# Engineering an antibody Fv against a chitin-binding type-3 domain-containing protein

The binder covers a patch of this chitin-binding type-3 domain-containing protein where a helical stretch meets neighbouring loops and strands. The surface mixes basic side chains with hydroxyl groups and nonpolar carbon.

Target: MLYVGSTYPSNVAVGSKNAKAVFRGSTPQWAPPWQAGVRYTTGDIVRNNSGFYRCIADHNATSLEEPGIAGKTSWRYRWQTI

Starting Fv: VH: DVQLQESGPSLVKPSQTLSLTCSVTGDSIDLEGVSWIRKFPGNRLEYMGFVADDDFVFYNPSLKSRISITRDTSKNQYYLDLNSVTTEDTATYYCANLELEYWGQGTLVTVSA VL: DIVLTQSPATLSVTPGNSVSLSCRASQSVSNELHWYQQKSHESPRLLIKYASQSVSGIPSRFSGSGSGTDFTLSINSVETEDFGMYFCQQSRRPPPTFGGGTKLEIK

The predicted pose of the binder on its target:
């Protein structure tokens, strides 16, 4: 997991471009934190809590789809655990 | 407590559209959306799709875009339309919440000439 | 789609005896496997969620175990009201899928 000190960064840049995600091999190390109200498209990668997720259906994020919430399955139609 | 109840015709002719309504009573705010499931003769269950209360929809790819699931929040009603039905669509149709914890009583729909 | 295979198809039991019903997934579903009972002319009733979690209002004689691909529903000391169909269902990968069911009947 990528941290700056004890902080998980809200953004990572490579030169003048913001990274969409950071991997070590096939293992994700950083992705933008998931946020309600954001428009996500298929292929977008987010982090939520300790998990990483890939968007599998275009949608506007609401609390109904927060990825990785225990005891809820509705987010699995919009996010896939990676 | 939440209660779900399916309604609609019990007989539909081939090539027509099967249209069903799920009426939700009780604490509908906690439901988060409605799923549709059908049970064929021979006890095979098929998940058809859902509409969530944020208007996101999912359809089982097996239904090849014949399916439409919609809702009317002012009536606490959810709707299933299945187009171009054949006798293979004869089944008992259920509505349920997204987590499949609360189910309606089911309605048998027969597709026959 | 993930295929769930239930065995046996029919299980005959004398009330008072205990039984185990099997559900096997074609690929890992982690703990995201749920069990339903359906009696004649009734809708499905959730018995066990997430492989082994109890559901409010369900008798404690129902218990579940397993993870990954192999899952078991156990009914300790079967009662006459327990006869009917039992289905497993996975929620790991859309679409949700159901097993073919096990019929529990009186011996």
């Amino acid at each position: 997991m990528l941290y700056v000190g004890s902080t998980y960064p809200s953004n990572v840049a490579v030169g003048s471009k913001n990274a969409k995600a950071v991997f070590r091999g096939s293992t994700p190390q950083w992705a933008p934190p998931w946020q309600a109200g954001v428009r996500y498209t298929t292929g977008d990668i987010v982090r939520n809590n300790s998990g990483f997720y890939r968007c599998i259906a275009d949608h506007n994020a609401t609390s109904l789809e927060e990825p990785g919430i225990a005891g809820k399955t509705s987010w699995r139609y919009r996010w896939q655990t990676i | 407590d939440v209660q779900l109840q399916e309604s609609g015709p019990s007989l539909v002719k081939p090539s027509q559209t099967l249209s069903l309504t799920c009426s939700v009573t009780g604490d509908s705010i906690d439901l988060e959306g409605v799923s549709w499931i059908r049970k064929f003769p021979g006890n095979r269950l098929e998940y058809m799709g859902f509409v969530a209360d944020d208007d996101f929809v999912f359809y089982n790819p097996s239904l090849k875009s014949r399916i439409s699931i919609t809702r009317d929040t002012s009536k606490n009603q959810y709707y299933l339309d299945l187009n171009s039905v054949t006798t293979e669509d004869t089944a008992t149709y259920y509505c349920a919440n997204l987590e499949l914890e609360y189910w309606g009583q089911g309605t048998l729909v027969t597709v026959s000439a | 789609d993930i295929v769930l295979t239930q065995s046996p198809a029919t299980l005959s039991v004398t009330p008072g005896n205990s039984v185990s019903l099997s559900c096997r997934a074609s690929q890992s579903v982690s703990n995201e496997l749920h069990w339903y009972q359906q009696k004649s002319h009734e809708s499905p009733r959730l018995l066990i969620k997430y492989a082994s979690q109890s559901v409010s209002g369900i008798p404690s004689r129902f218990s579940g175990s397993g993870s990954g691909t192999d899952f078991t529903l156990s009914i300790n000391s079967v009662e006459t009201e327990d006869f009917g169909m039992y289905f497993c269902q996975q929620s790991r990968r859309p679409p949700p899928t159901f097993g073919g069911g096990t019929k529990l009947e009186i011996k």

Numbering runs sequentially along each chain. H: and L: mark the binder's heavy and light chains, and unprefixed residues belong to the target. All structures and binding outcomes here are computer predictions, not measurements. Each mutant is made from, and compared with, the best design so far.

## 1. H:F58Y and L:R92W

With H:F58Y and L:R92W together, predicted binding is stronger. In CDR-L3, L:R92 places a positive charge near R76, whereas tryptophan packs against that arginine, plausibly replacing repulsion with a useful contact. Position H:58 lies against Y77 with either ring, and L:Y50 gains contacts with T73 and the K72 backbone. This mutant alone cannot apportion the credit, and both changes are kept.

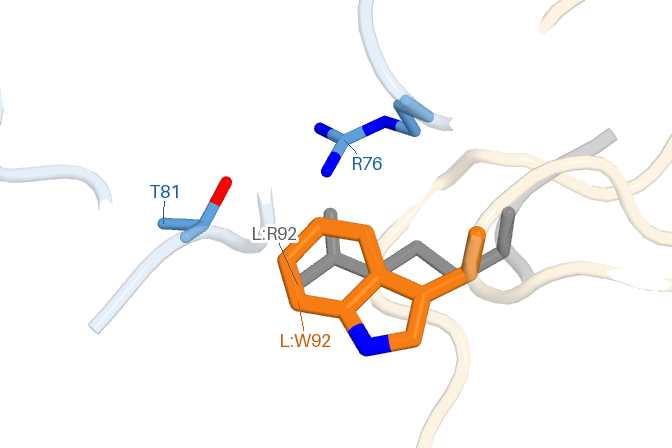
L:R92W beside R76 and T81, with the old side chain gray, the new one orange and target residues blue. In every panel, a dashed line is a polar contact in that particular model; the text goes by what most predictions agree on, which may be fewer bonds.

## 2. H:D54R

H:D54R is predicted to bind more weakly. The CDR-H2 aspartate forms a salt bridge with R78, hydrogen-bonds to T62 and packs against T62 and L64. Arginine merely grazes T62, and nearby H:F56 shifts its contacts. A short acid seems to suit this basic spot better, so H:D54 stays.

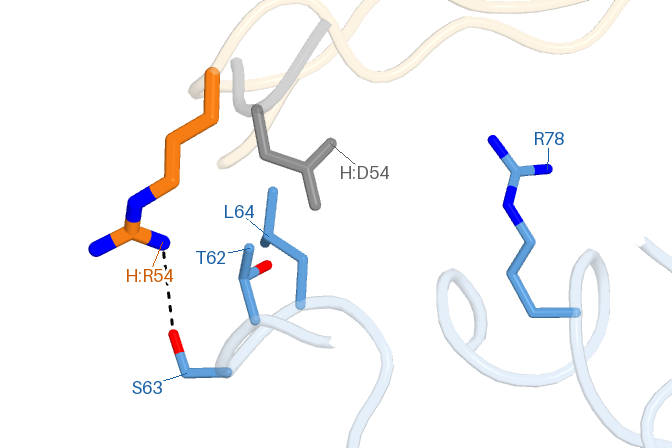
H:D54R with T62, S63, L64 and R78.

## 3. L:Y50F

The calculation favors L:Y50F. This CDR-L2 ring still rests on G71 and T73, but without its hydroxyl it gives up the hydrogen bond to the K72 backbone. Meanwhile, H:E99 gains a hydrogen bond to S74, which may more than compensate. The change joins the best design so far.

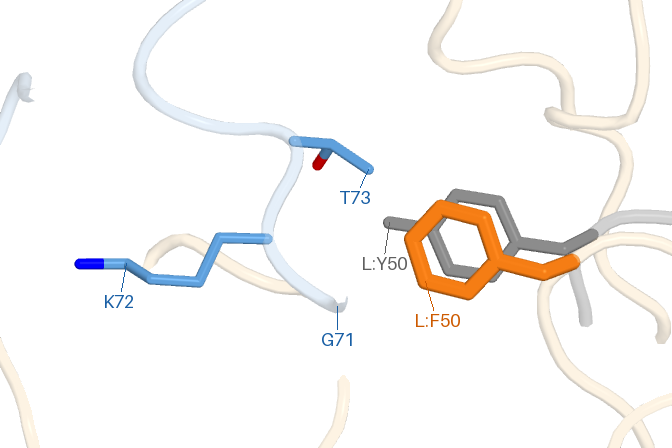
L:Y50F with G71, K72 and T73.

## 4. H:D53R and L:P94S

Combining H:D53R with L:P94S makes predicted binding much weaker. In CDR-L3, proline packs against R76 and Y77, which serine only brushes. In CDR-H2, position H:53 loses its marginal contact with L64, while H:D54 leaves T62 and sits near the like-charged E65. Losing proline's rigid, nonpolar ring may be costly, but either change could be responsible. Both are dropped.

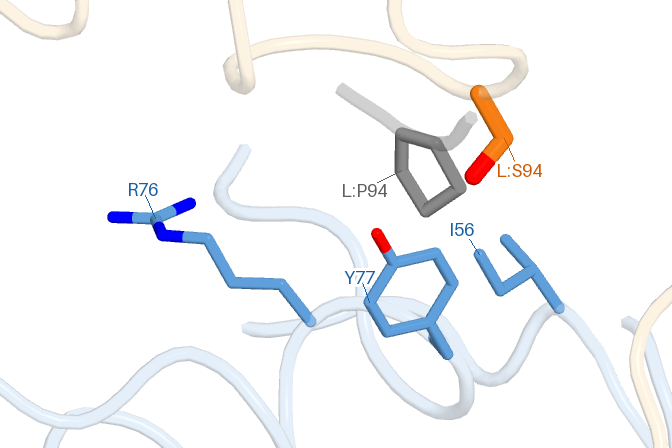
L:P94S with I56, R76 and Y77.

## 5. L:E32D

L:E32D leaves predicted binding about the same. The shorter CDR-L1 acid no longer packs along R76 but retains the salt bridge, suggesting that charge matters more than length here. Glutamate stays.

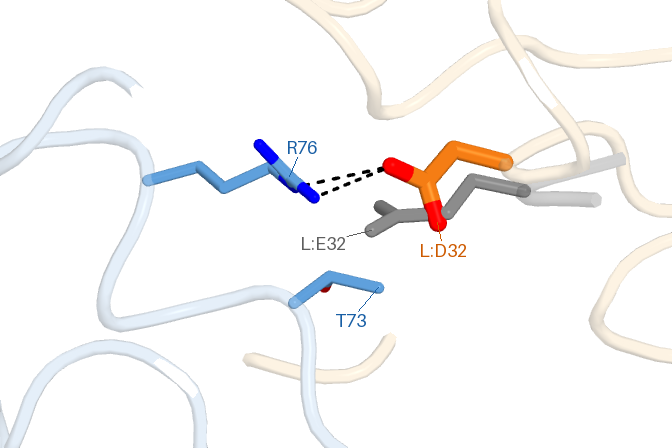
L:E32D with T73 and R76.

## 6. H:A52S

The calculation is essentially indifferent to H:A52S. This CDR-H2 alanine only skims L64 and R78, and serine skims R78 without finding a hydrogen-bond partner on the target. The change is not kept.

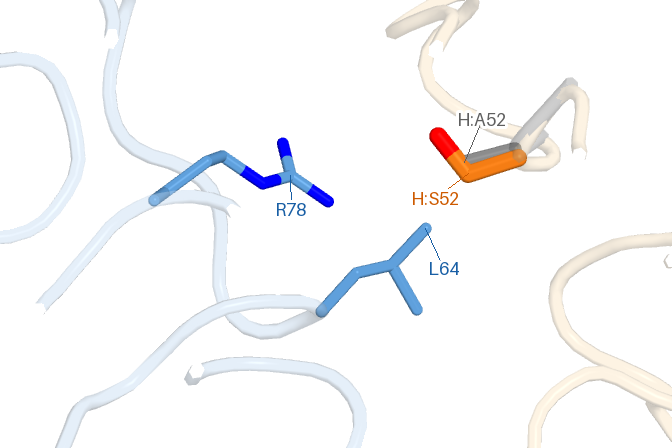
H:A52S with L64 and R78.

## 7. H:E32R

H:E32R underperforms in silico. Both side chains reach from CDR-H1 to L64, but the salt bridge with K72 becomes a meeting of positive charges. H:D54 also loses its packing on T62. Repulsion is the likely cause, and glutamate is retained.

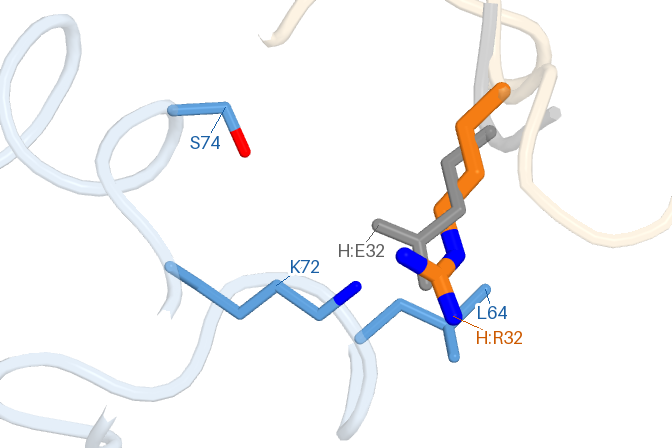
H:E32R with L64, K72 and S74.

## 8. H:F56Y and H:E99Y

Together, H:F56Y and H:E99Y are expected to hurt badly. In CDR-H3, glutamate hydrogen-bonds to the side chains and backbone of T73 and S74, as suits a carboxylate at the start of a helix. Tyrosine keeps contact with K72 and a hydrogen bond to S74 but loses T73.

In CDR-H2, the new H:Y56 touches R78 but no longer A57 or H59. Packing of H:Y47 on Y77 and of H:D54 on T62 also disappears. The damage cannot be assigned to one change, and neither is kept.

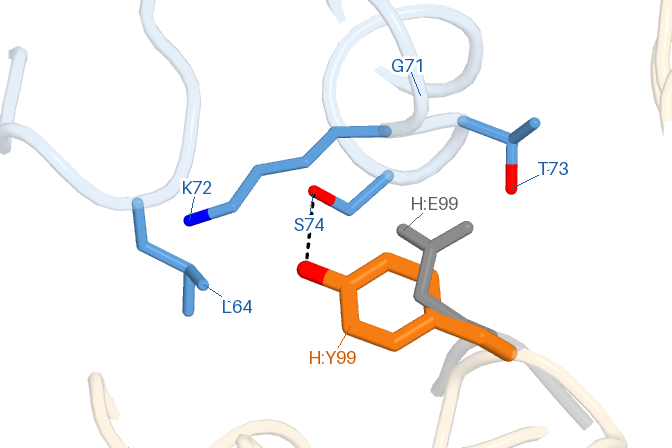
H:E99Y with L64, G71, K72, T73 and S74.

## 9. H:V57I

H:V57I makes little difference to predicted binding. Although it lies in CDR-H2, neither side chain touches the target consistently, so the extra carbon apparently adds nothing. Valine stays.

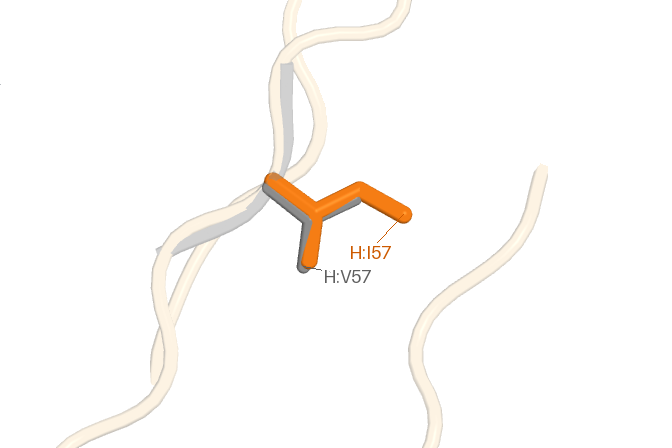
H:V57I, with no target residue near enough to draw.

## 10. H:F50G

H:F50G is predicted to bind more tightly. The CDR-H2 phenylalanine packs against Y77, while glycine makes no lasting target contact. However, the framework residue H:Y47 now hydrogen-bonds to Y77. One interpretation is that removing the ring relieves crowding and lets the target tyrosine settle better among its other neighbours. Glycine is carried forward.

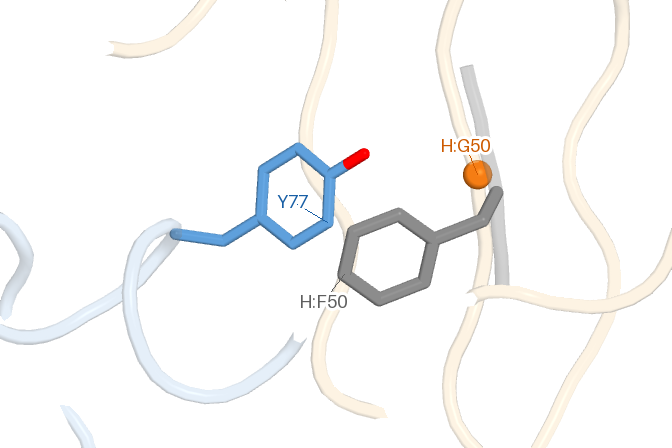
H:F50G with Y77.

## 11. H:D53Y and H:L98I

Predicted binding holds roughly level with H:D53Y and H:L98I. Where aspartate only grazes L64, H:Y53 packs against L64 and E65 and hydrogen-bonds to T62. In CDR-H3, position H:98 touches S74 with either side chain.

Elsewhere, H:D54 loses T62, H:Y47 loses its hydrogen bond to Y77, and H:E32 comes near the like-charged E65. Gains and losses may cancel, and the pair is not adopted.

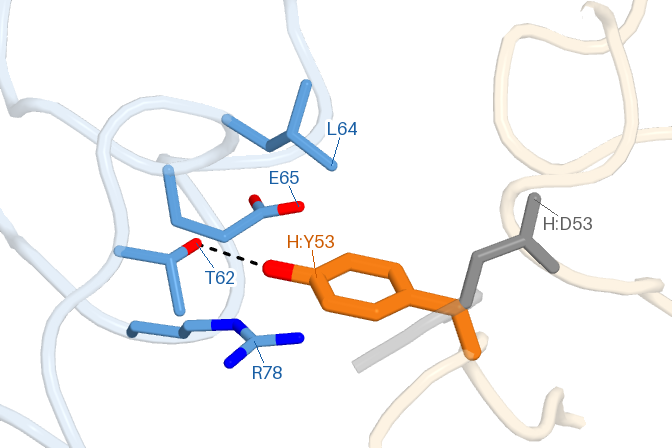
H:D53Y with T62, L64, E65 and R78.

## 12. H:S35Q and L:E32A

The pairing of H:S35Q and L:E32A is strongly disfavored by the calculation. In CDR-H1, glutamine hydrogen-bonds to Y77, which serine scarcely reaches. Alanine at L:32 abandons both the packing and the salt bridge with R76, and the binder shifts on the target. The missing acid or added bulk beside Y77 could each explain the result. Both changes are discarded.

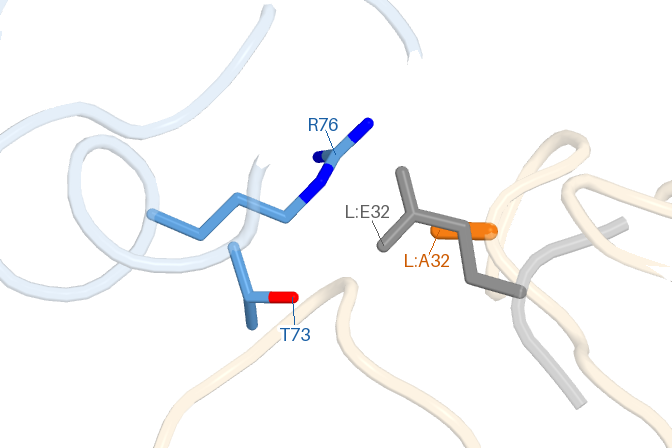
L:E32A with T73 and R76.

## 13. H:Y58F

Reverting with H:Y58F has no clear effect on predicted binding. Either CDR-H2 ring packs against Y77, so the hydroxyl appears dispensable. This points to L:R92W as the likelier source of the gain in mutant 1, although the background now differs. Tyrosine stays.

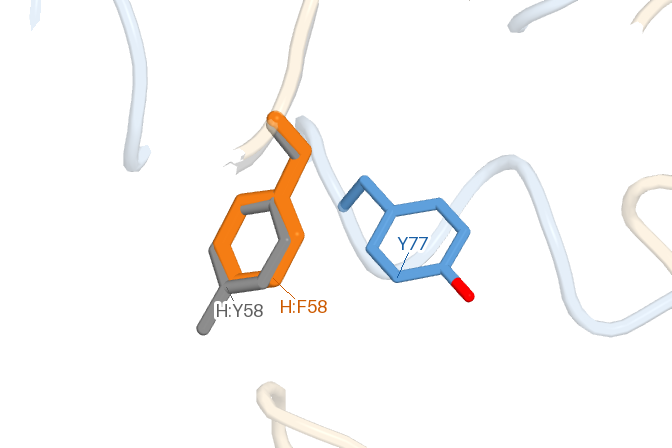
H:Y58F with Y77.

## 14. L:E32D

Retested with H:G50 in place, L:E32D again performs about the same in silico. The salt bridge with R76 survives, though both this residue and L:P94 lose their packing against that arginine. Either acid seems adequate, and glutamate is kept.

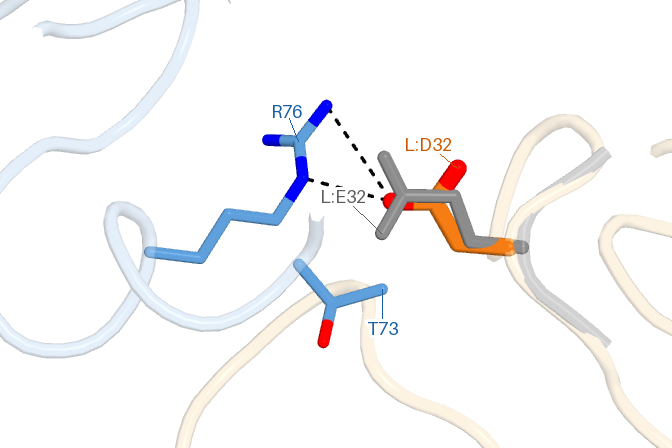
L:E32D with T73 and R76.

## 15. L:R93K

L:R93K is expected neither to help nor to hurt appreciably. The CDR-L3 arginine packs against Q80 but brings a like charge near R76, whereas lysine has no persistent target contact. Lost packing may offset the relief from repulsion. Arginine remains.

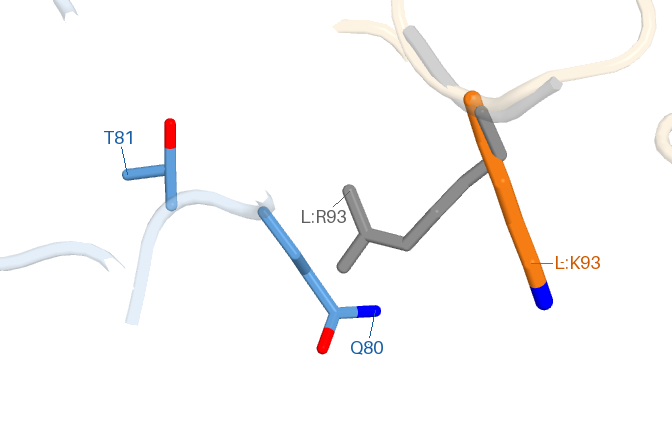
L:R93K with Q80 and T81.

## 16. H:F56V

Predicted binding is weaker with H:F56V. Phenylalanine spans A57, H59 and R78, while the smaller valine reaches only H59 and R78. H:D54 also ends up near the like-charged E65. Phenylalanine probably fits this patch better, and it is retained.

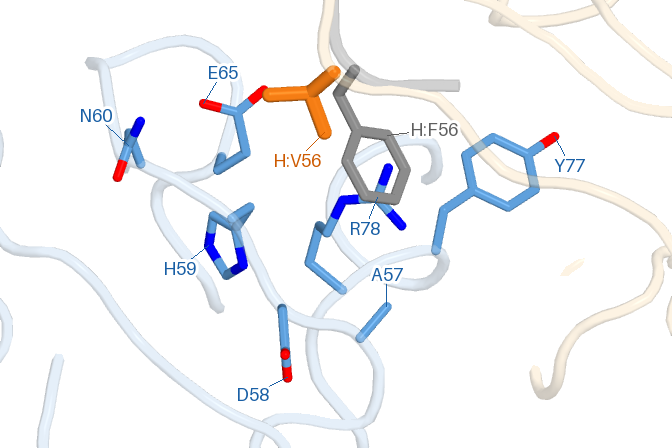
H:F56V with A57, D58, H59, N60, E65, Y77 and R78.

## 17. L:F50W

L:F50W yields much the same predicted binding. The larger CDR-L2 ring adds K72 to the existing contacts with G71 and T73, without evident benefit. Phenylalanine stays.

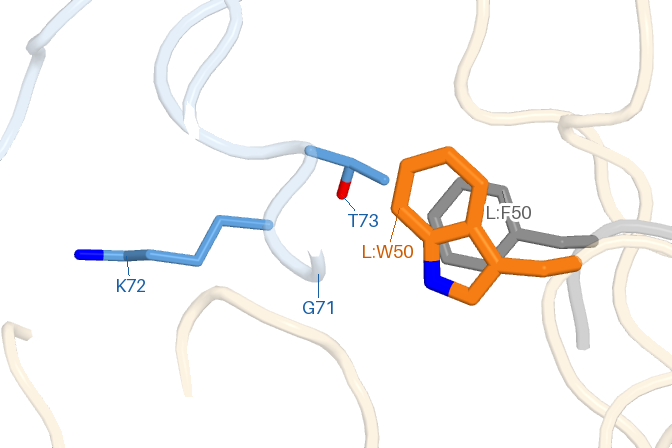
L:F50W with G71, K72 and T73.

## The resulting design

The best design overall is mutant 10, carrying H:F50G, H:F58Y, L:Y50F and L:R92W. It far outperforms the starting Fv in silico, and its interface is predicted with confidence.

Final Fv: VH: DVQLQESGPSLVKPSQTLSLTCSVTGDSIDLEGVSWIRKFPGNRLEYMGGVADDDFVYYNPSLKSRISITRDTSKNQYYLDLNSVTTEDTATYYCANLELEYWGQGTLVTVSA VL: DIVLTQSPATLSVTPGNSVSLSCRASQSVSNELHWYQQKSHESPRLLIKFASQSVSGIPSRFSGSGSGTDFTLSINSVETEDFGMYFCQQSWRPPPTFGGGTKLEIK

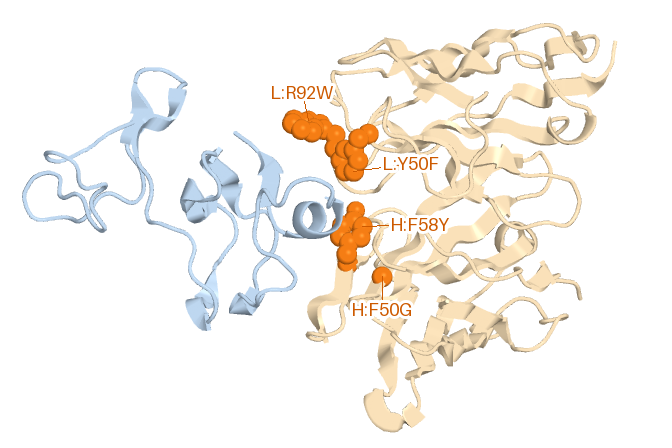
The final complex, with the target pale blue, the binder pale orange and side chains that differ from the start as orange spheres.

## What this target wants from a binder

The predictions favor acids facing the target's basic residues: H:E32 at K72, H:D54 at R78, and glutamate or aspartate at L:32 beside R76. H:E99 supplies the hydrogen bonds to T73 and S74, although it is never changed alone.

Around these polar anchors, the calculation favors rings: phenylalanine at H:56 over A57, H59 and R78, tryptophan at L:92 against R76, and phenylalanine or tryptophan at L:50 over G71 and T73. Y77 appears to prefer room at H:50, where glycine beats phenylalanine, with packing supplied by H:Y47, an aromatic at H:58, L:P94 and L:P96.

The clearest changes to avoid are arginine at H:32 or H:54 and valine at H:56. Replacing H:E99, L:P94 or the acid at L:32 also looks risky, though that evidence comes only from double mutants. Conservative changes at H:52, H:57 and L:93 offer no predicted advantage.